Target, an Hpt domain-containing protein from unclassified Psychrosphaera (possibly a single domain of it): MMGEETLLKELLALFIEQTRLEIEGLFELLEQKDFIQISHVCHALKGAASNIGANKLNAICFKLELASGSTDISNCLELMQELNDEYVAFKSAIEHELK

Starting nanobody, numbered sequentially along the chain: QVQLQESGGGLVQAGGSLRLSCAASGTIGSIYLTGWYRQAPGKEREFVATIYSSGLIVYADSVKGRFTISRDNAKNTVYLQMNSLKPEDTAVYYCAVLDITPFLKRYWGQGTQVTVSS

The two are predicted to dock like this:
Amino acid sequence: MMGEETLLKELLALFIEQTRLEIEGLFELLEQKDFIQISHVCHALKGAASNIGANKLNAICFKLELASGSTDISNCLELMQELNDEYVAFKSAIEHELK
Amino acid sequence: QVQLQESGGGLVQAGGSLRLSCAASGTIGSIYLTGWYRQAPGKEREFVATIYSSGLIVYADSVKGRFTISRDNAKNTVYLQMNSLKPEDTAVYYCAVLDITPFLKRYWGQGTQVTVSS
Repeated sequence: MMGEETLLKELLALFIEQTRLEIEGLFELLEQKDFIQISHVCHALKGAASNIGANKLNAICFKLELASGSTDISNCLELMQELNDEYVAFKSAIEHELK
Repeated sequence: QVQLQESGGGLVQAGGSLRLSCAASGTIGSIYLTGWYRQAPGKEREFVATIYSSGLIVYADSVKGRFTISRDNAKNTVYLQMNSLKPEDTAVYYCAVLDITPFLKRYWGQGTQVTVSS
């Protein structure tokens, strides 16, 4: 039977991998100027980040969702790069903590 | 695994032009974005321009119509042609790339100083 600590590690690993794929997708969606899909991805990421207590990721997702609504390409790109930087920092912190 | 070398900065009079270069080396086959950023003294670093591997180009509003980003794939070099320079363009200009493989890695150059005198 899997213990609570092992289950948490598996959930965080899934969050980390899924978030990587979604951030990659955001850059591609901006290239396509698909602001509706950007908004949907940001909304989902915002919820996932909130559920695991990743507050900095959540805050950036909120700003990006708003920027996609105003179709501001350069602001979206800046926020996506900030999101990527924060994701890398979050991943590194989680991997260190879980050792 | 990406090394970036900026060049082309210097001192120029307002209204003048400069061309910055960003030469990339190392494991460059998966670079997705190449961009220029700038940081003036006491200010946060700000976005200037980026070019996607597909060729799509995005500019900051403050430089549209004055700056042009371009790429020479044979030389693995991205350029920033800066025309109609203003004193407020004075900053250290950084080149950066986003490499999706491995894992959304960003690489930065060392920066090149651009000074626009009035």

All structures and effects described here were computed by comparing predicted interfaces, and none was measured.

## Design 1: R106S

Our model estimated that R106S greatly diminished binding. In the binder's CDR3, R106 had formed a salt bridge with target D85 and a hydrogen bond to Q81. Serine lacks both the charge and the reach, which may explain why the variant could not be placed reliably.

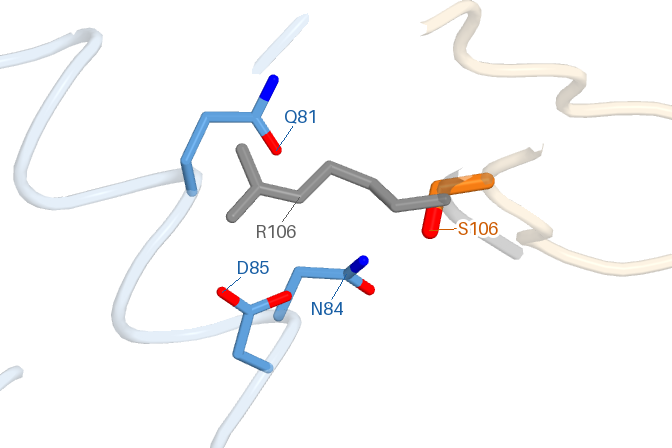
R106S near target Q81, N84 and D85, with the old side chain in gray, the new one in orange and target residues in blue. Throughout, dashed lines are the polar contacts of just the one model drawn; only those that persist from model to model count as bonds in the text.

## Design 2: R106N

For R106N, the predicted verdict was an impaired binder. Its position on the target was again uncertain. Asparagine can hydrogen-bond, but it is short and neutral, so polarity alone seemed unable to replace arginine opposite target D85.

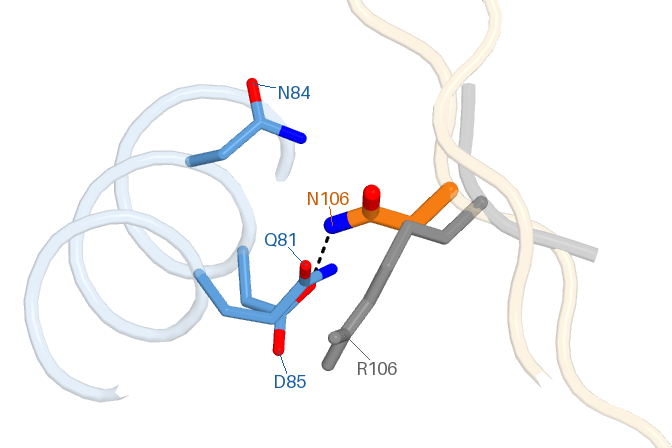
R106N near target Q81, N84 and D85.

## Design 3: Y52D

With Y52D present, the binder's hold was predicted to loosen sharply. Y52 in CDR2 had rested against target E31 and hydrogen-bonded to the backbone of F27. No dependable complex emerged, plausibly because aspartate removed the ring and put a negative charge near E31.

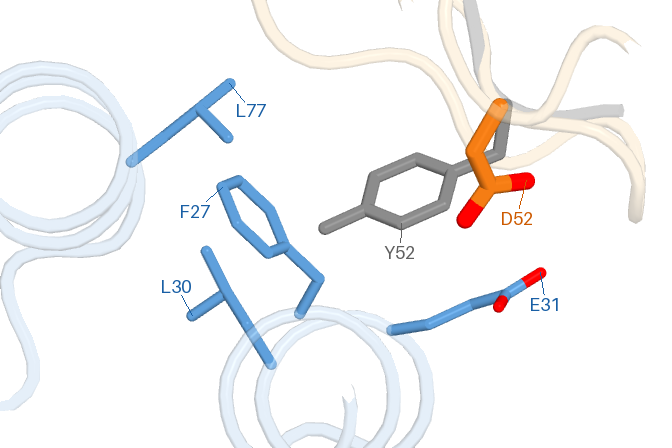
Y52D, overlaid on the earlier design's pose, near target F27, L30, E31 and L77.

## Design 4: L104T

The model estimated that L104T boosted binding. L104 in CDR3 had packed against target R20, I23, E24, N84 and Y87, whereas threonine kept only the backbone hydrogen bond to N84. However, binder F103 gained contact with target E24, and binder R106 settled against Q81. The smaller residue may have let its neighbors fit better. This became the current lead.

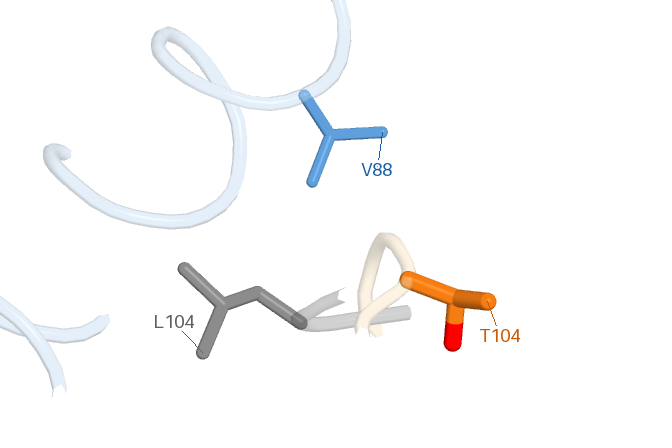
L104T near target V88, with the old binder overlaid on the new pose.

## Design 5: Y52H/S54K/L98H/K105F

For Y52H/S54K/L98H/K105F, the predicted verdict was a severely impaired binder. In the current lead, Y52 touched target E31 and L77, S54 hydrogen-bonded to E31, L98 lay against F27, and K105 against V88. The variant had no trustworthy pose, and the blame could not be assigned to any one mutation.

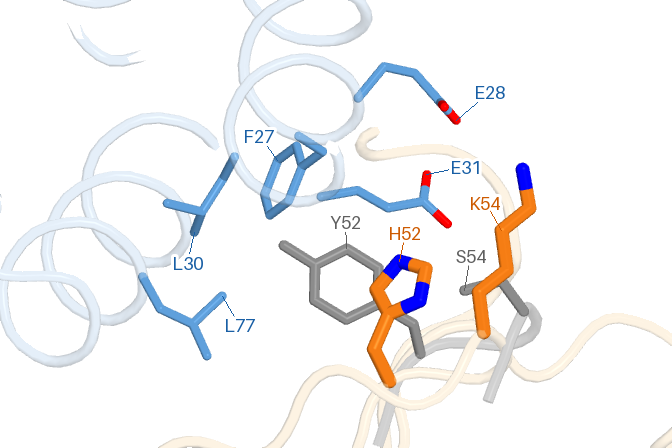
Y52H and S54K near target F27, E28, L30, E31 and L77.

## Design 6: T101K

With T101K present, the hold was predicted to tighten. T101 in CDR3 had made no consistent contact, but lysine lay against target E24 and formed a salt bridge with it. Binder I100 also gained packing on target F27. A long, positive side chain apparently suited this acidic spot, and T101K joined L104T in the current lead.

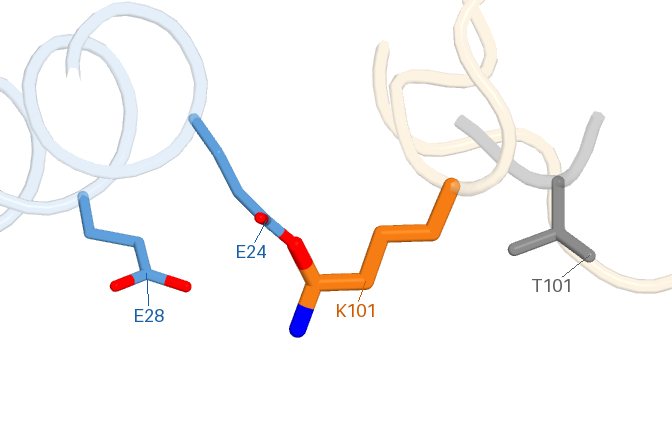
T101K near target E24 and E28.

## Design 7: V58F/F103Y/K105N/R106K

Our model estimated that V58F/F103Y/K105N/R106K greatly diminished binding. Binder V58 had sat against target I73, S74 and L77, and F103 occupied the patch once covered by L104. K105 had only grazed target D85 and V88, while R106 paired with D85. Crowding at 58 or lysine's shorter reach at 106 might have mattered, but the pose was too uncertain to tell.

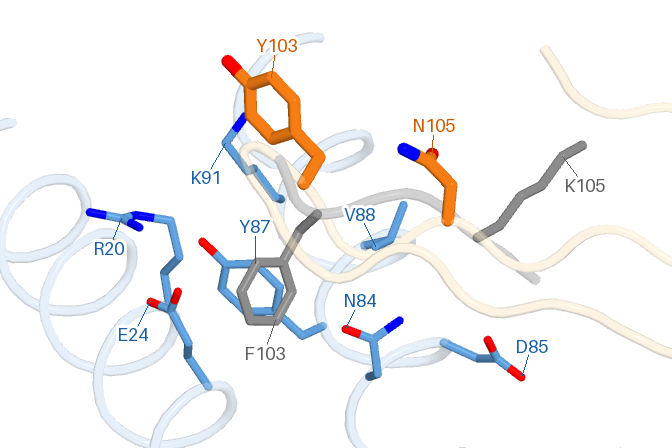
F103Y and K105N, overlaid on the earlier design's pose, near target R20, E24, N84, D85, Y87, V88 and K91.

## Design 8: L56S

For L56S, the predicted verdict was a much weaker binder. Like leucine, serine at this CDR2 position touched target E31, and it added a hydrogen bond there. Binder R106 also regained its bond to Q81. However, binder L33, Y37 and I100 lost contacts with target Q81, E78 and F27, respectively. In this background, those losses seemed to outweigh the gains.

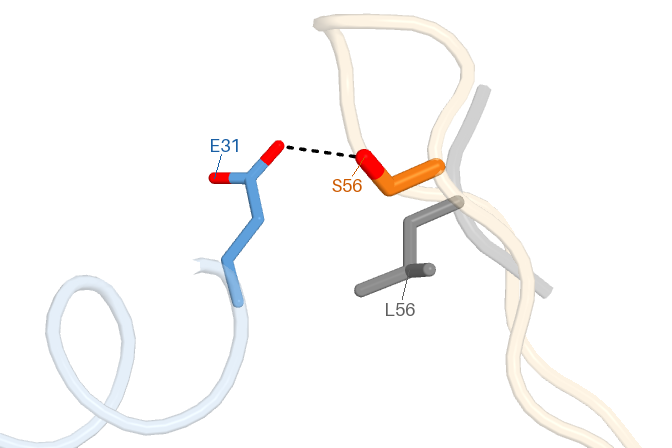
L56S near target E31.

## Design 9: I31R/Y52F/L56S/F103M

With I31R/Y52F/L56S/F103M present, the hold was predicted to tighten greatly. In CDR1, I31 had lacked a steady contact, while arginine brushed target E24, F27, E28 and E31, a largely acidic stretch. F52 added target F27 to the packing that tyrosine had made on E31 and L77. S56 again hydrogen-bonded to E31. Flexible M103 kept phenylalanine's contacts with target R20, I23, N84 and Y87, exchanging E24 for V88.

Binder Y32 lost its contacts with target F27 and E31, and Y37 lost its bond to E78. No single mutation could be credited, and L56S had fared poorly alone, so its effect may have depended on the others. All four were carried into the current lead.

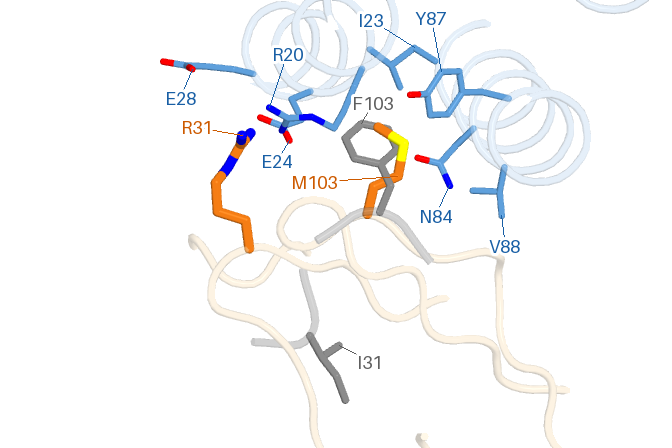
F103M and I31R near target R20, I23, E24, E28, N84, Y87 and V88.

## Design 10: S54D

The model estimated that S54D sharply diminished binding. S54 in CDR2 had hydrogen-bonded to target E31, whereas aspartate brought a negative charge close to that glutamate. Binder S56 lost its bond and packing there too, suggesting that repulsion disturbed the neighboring part of the loop.

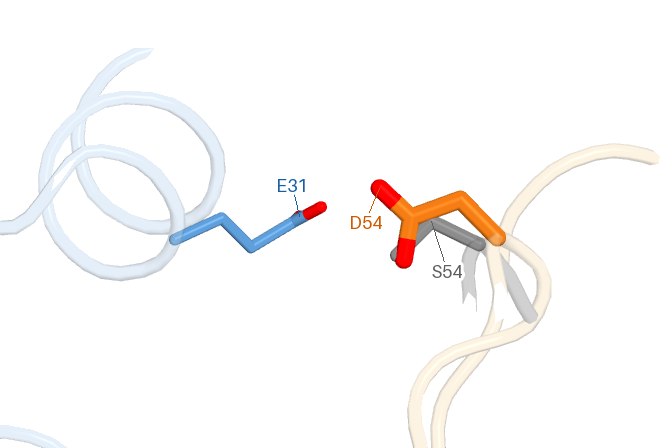
S54D near target E31.

## Design 11: F52E/S54Y/L98T/R106K

For F52E/S54Y/L98T/R106K, the predicted verdict was a severely impaired binder. The mutations replaced the ring against target F27, E31 and L77, a serine bonded to E31, the leucine now against Q81 and N84, and the arginine now bridging E78 and D85. The model found no convincing arrangement. An acid near target E31 was one plausible cause among several.

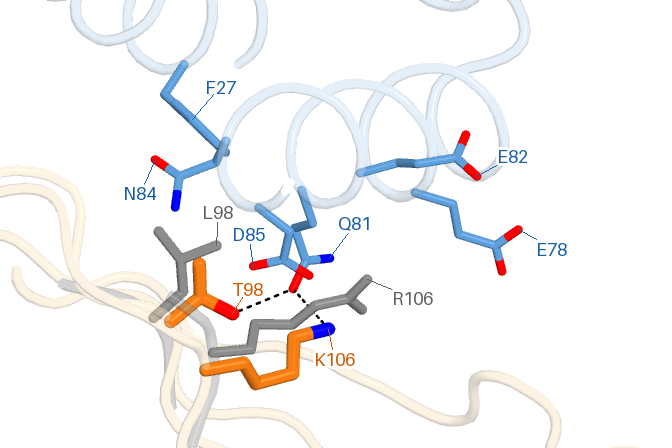
R106K and L98T near target F27, E78, Q81, E82, N84 and D85.

## Design 12: L33I/F52Y/M103G/T104L

With L33I/F52Y/M103G/T104L present, the hold was predicted to loosen. Binder I33 kept leucine's contact with target F27. Y52 recovered its bond to the F27 backbone but gave up packing on F27 and L77. Glycine at 103 only skimmed target E24, and L104 returned to the patch that M103 had covered, though without reaching V88.

Binder R106 gained a bond to target Q81 but lost its E78 salt bridge and its backbone bond to D85. Binder Y37 and F47 gained packing, while L98 lost some. The patch seemed to accept either 103 or 104, with the former possibly positioning the rest of CDR3 better, although these mutations were not separated.

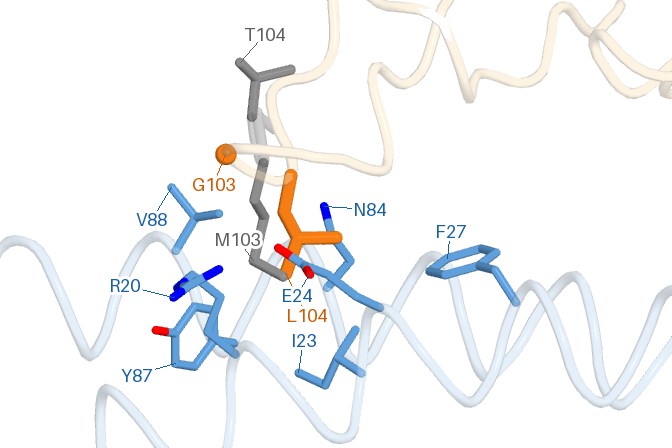
T104L and M103G near target R20, I23, E24, F27, N84, Y87 and V88.

## Design 13: S56R

Our model estimated that S56R diminished binding. Arginine still touched target E31, but it hydrogen-bonded to that residue's backbone in place of serine's bond and formed no salt bridge. It also came close to target K33, whose positive charge probably repelled it.

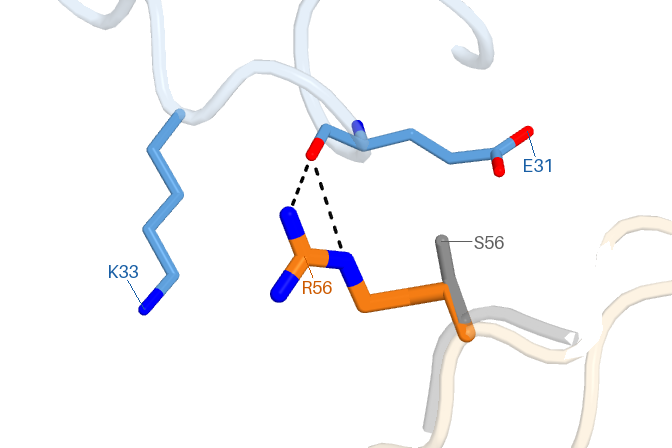
S56R near target E31 and K33.

## Design 14: Y59W

For Y59W, the predicted verdict was a roughly equivalent binder. Both rings at this CDR2 position made only glancing contact with target S74, so the extra bulk probably had little to act on. Binder Y37 regained a hydrogen bond to target E78, but the mutation was not kept.

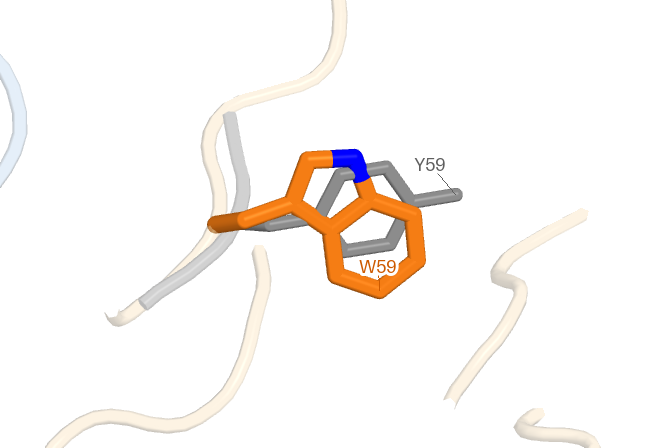
Y59W, with no target residue close enough to be drawn.

## Design 15: F52K/S54H/L98V/T104N

With F52K/S54H/L98V/T104N present, the hold was predicted to loosen sharply. Binder F52 had packed on target F27, E31 and L77, S54 had bonded to E31, L98 had touched Q81 and N84, and T104 had made a backbone bond to N84. The variant could not be positioned with confidence. Losing the ring at 52 may have contributed, though its share was unknown.

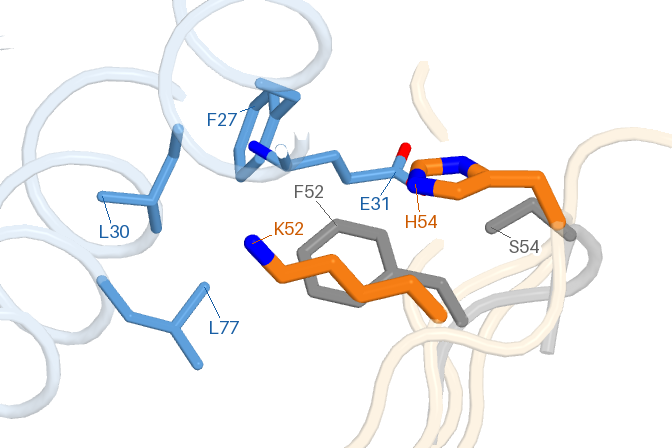
F52K and S54H, overlaid on the earlier design's pose, near target F27, L30, E31 and L77.

## Design 16: S54H

The model estimated that S54H alone diminished binding. Serine's hydrogen bond to target E31 gave way to a faint contact, perhaps because the larger ring could not adopt a suitable geometry. The drop was smaller than in design 15, suggesting that the other mutations there added to the damage.

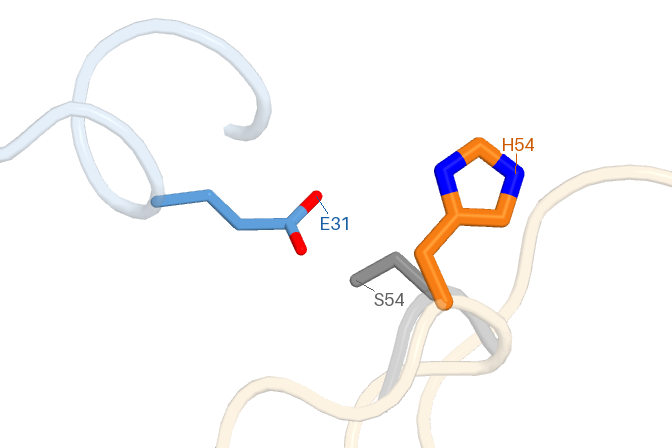
S54H near target E31.

## What the predictions favored

The best design overall was design 9, carrying I31R/Y52F/L56S/T101K/F103M/L104T. It had a confidently modelled interface and was predicted to bind far better than the starting nanobody.

Final sequence: QVQLQESGGGLVQAGGSLRLSCAASGTIGSRYLTGWYRQAPGKEREFVATIFSSGSIVYADSVKGRFTISRDNAKNTVYLQMNSLKPEDTAVYYCAVLDIKPMTKRYWGQGTQVTVSS

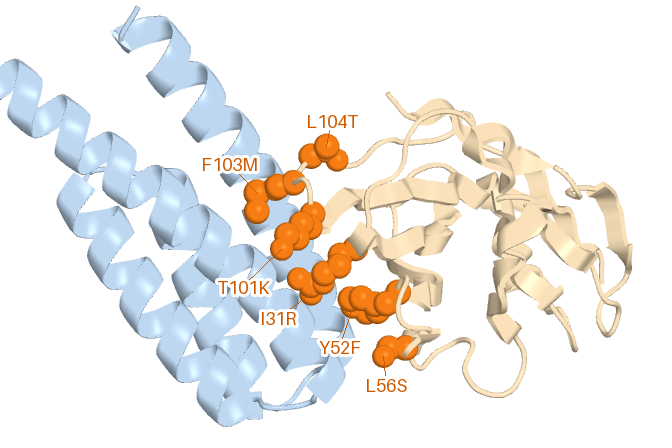
The final complex, with the target in pale blue, the binder in pale orange and side chains that differ from the start as orange spheres.

The predictions favored nonpolar packing along the target's helices. Binder L33, I100 and an aromatic ring at 52 covered target F27, while F47, T50, F52 and V58 gathered around L77. The patch of target R20, I23, N84, Y87 and V88 suited a sizeable hydrophobic residue at 103, methionine in the best design. Beside it, the smaller T104 kept a backbone bond to N84.

The target's acidic residues favored specific partners: arginine at binder 106 for D85 and E78, lysine at 101 for E24, and a small hydrogen-bond donor at 54 for E31. Serine at 56 also bonded to E31, but was favored only alongside the other mutations of design 9.

The predictions argued against acids at 52 or 54 near target E31, histidine at 54, arginine at 56 near target K33, and short neutral residues at 106.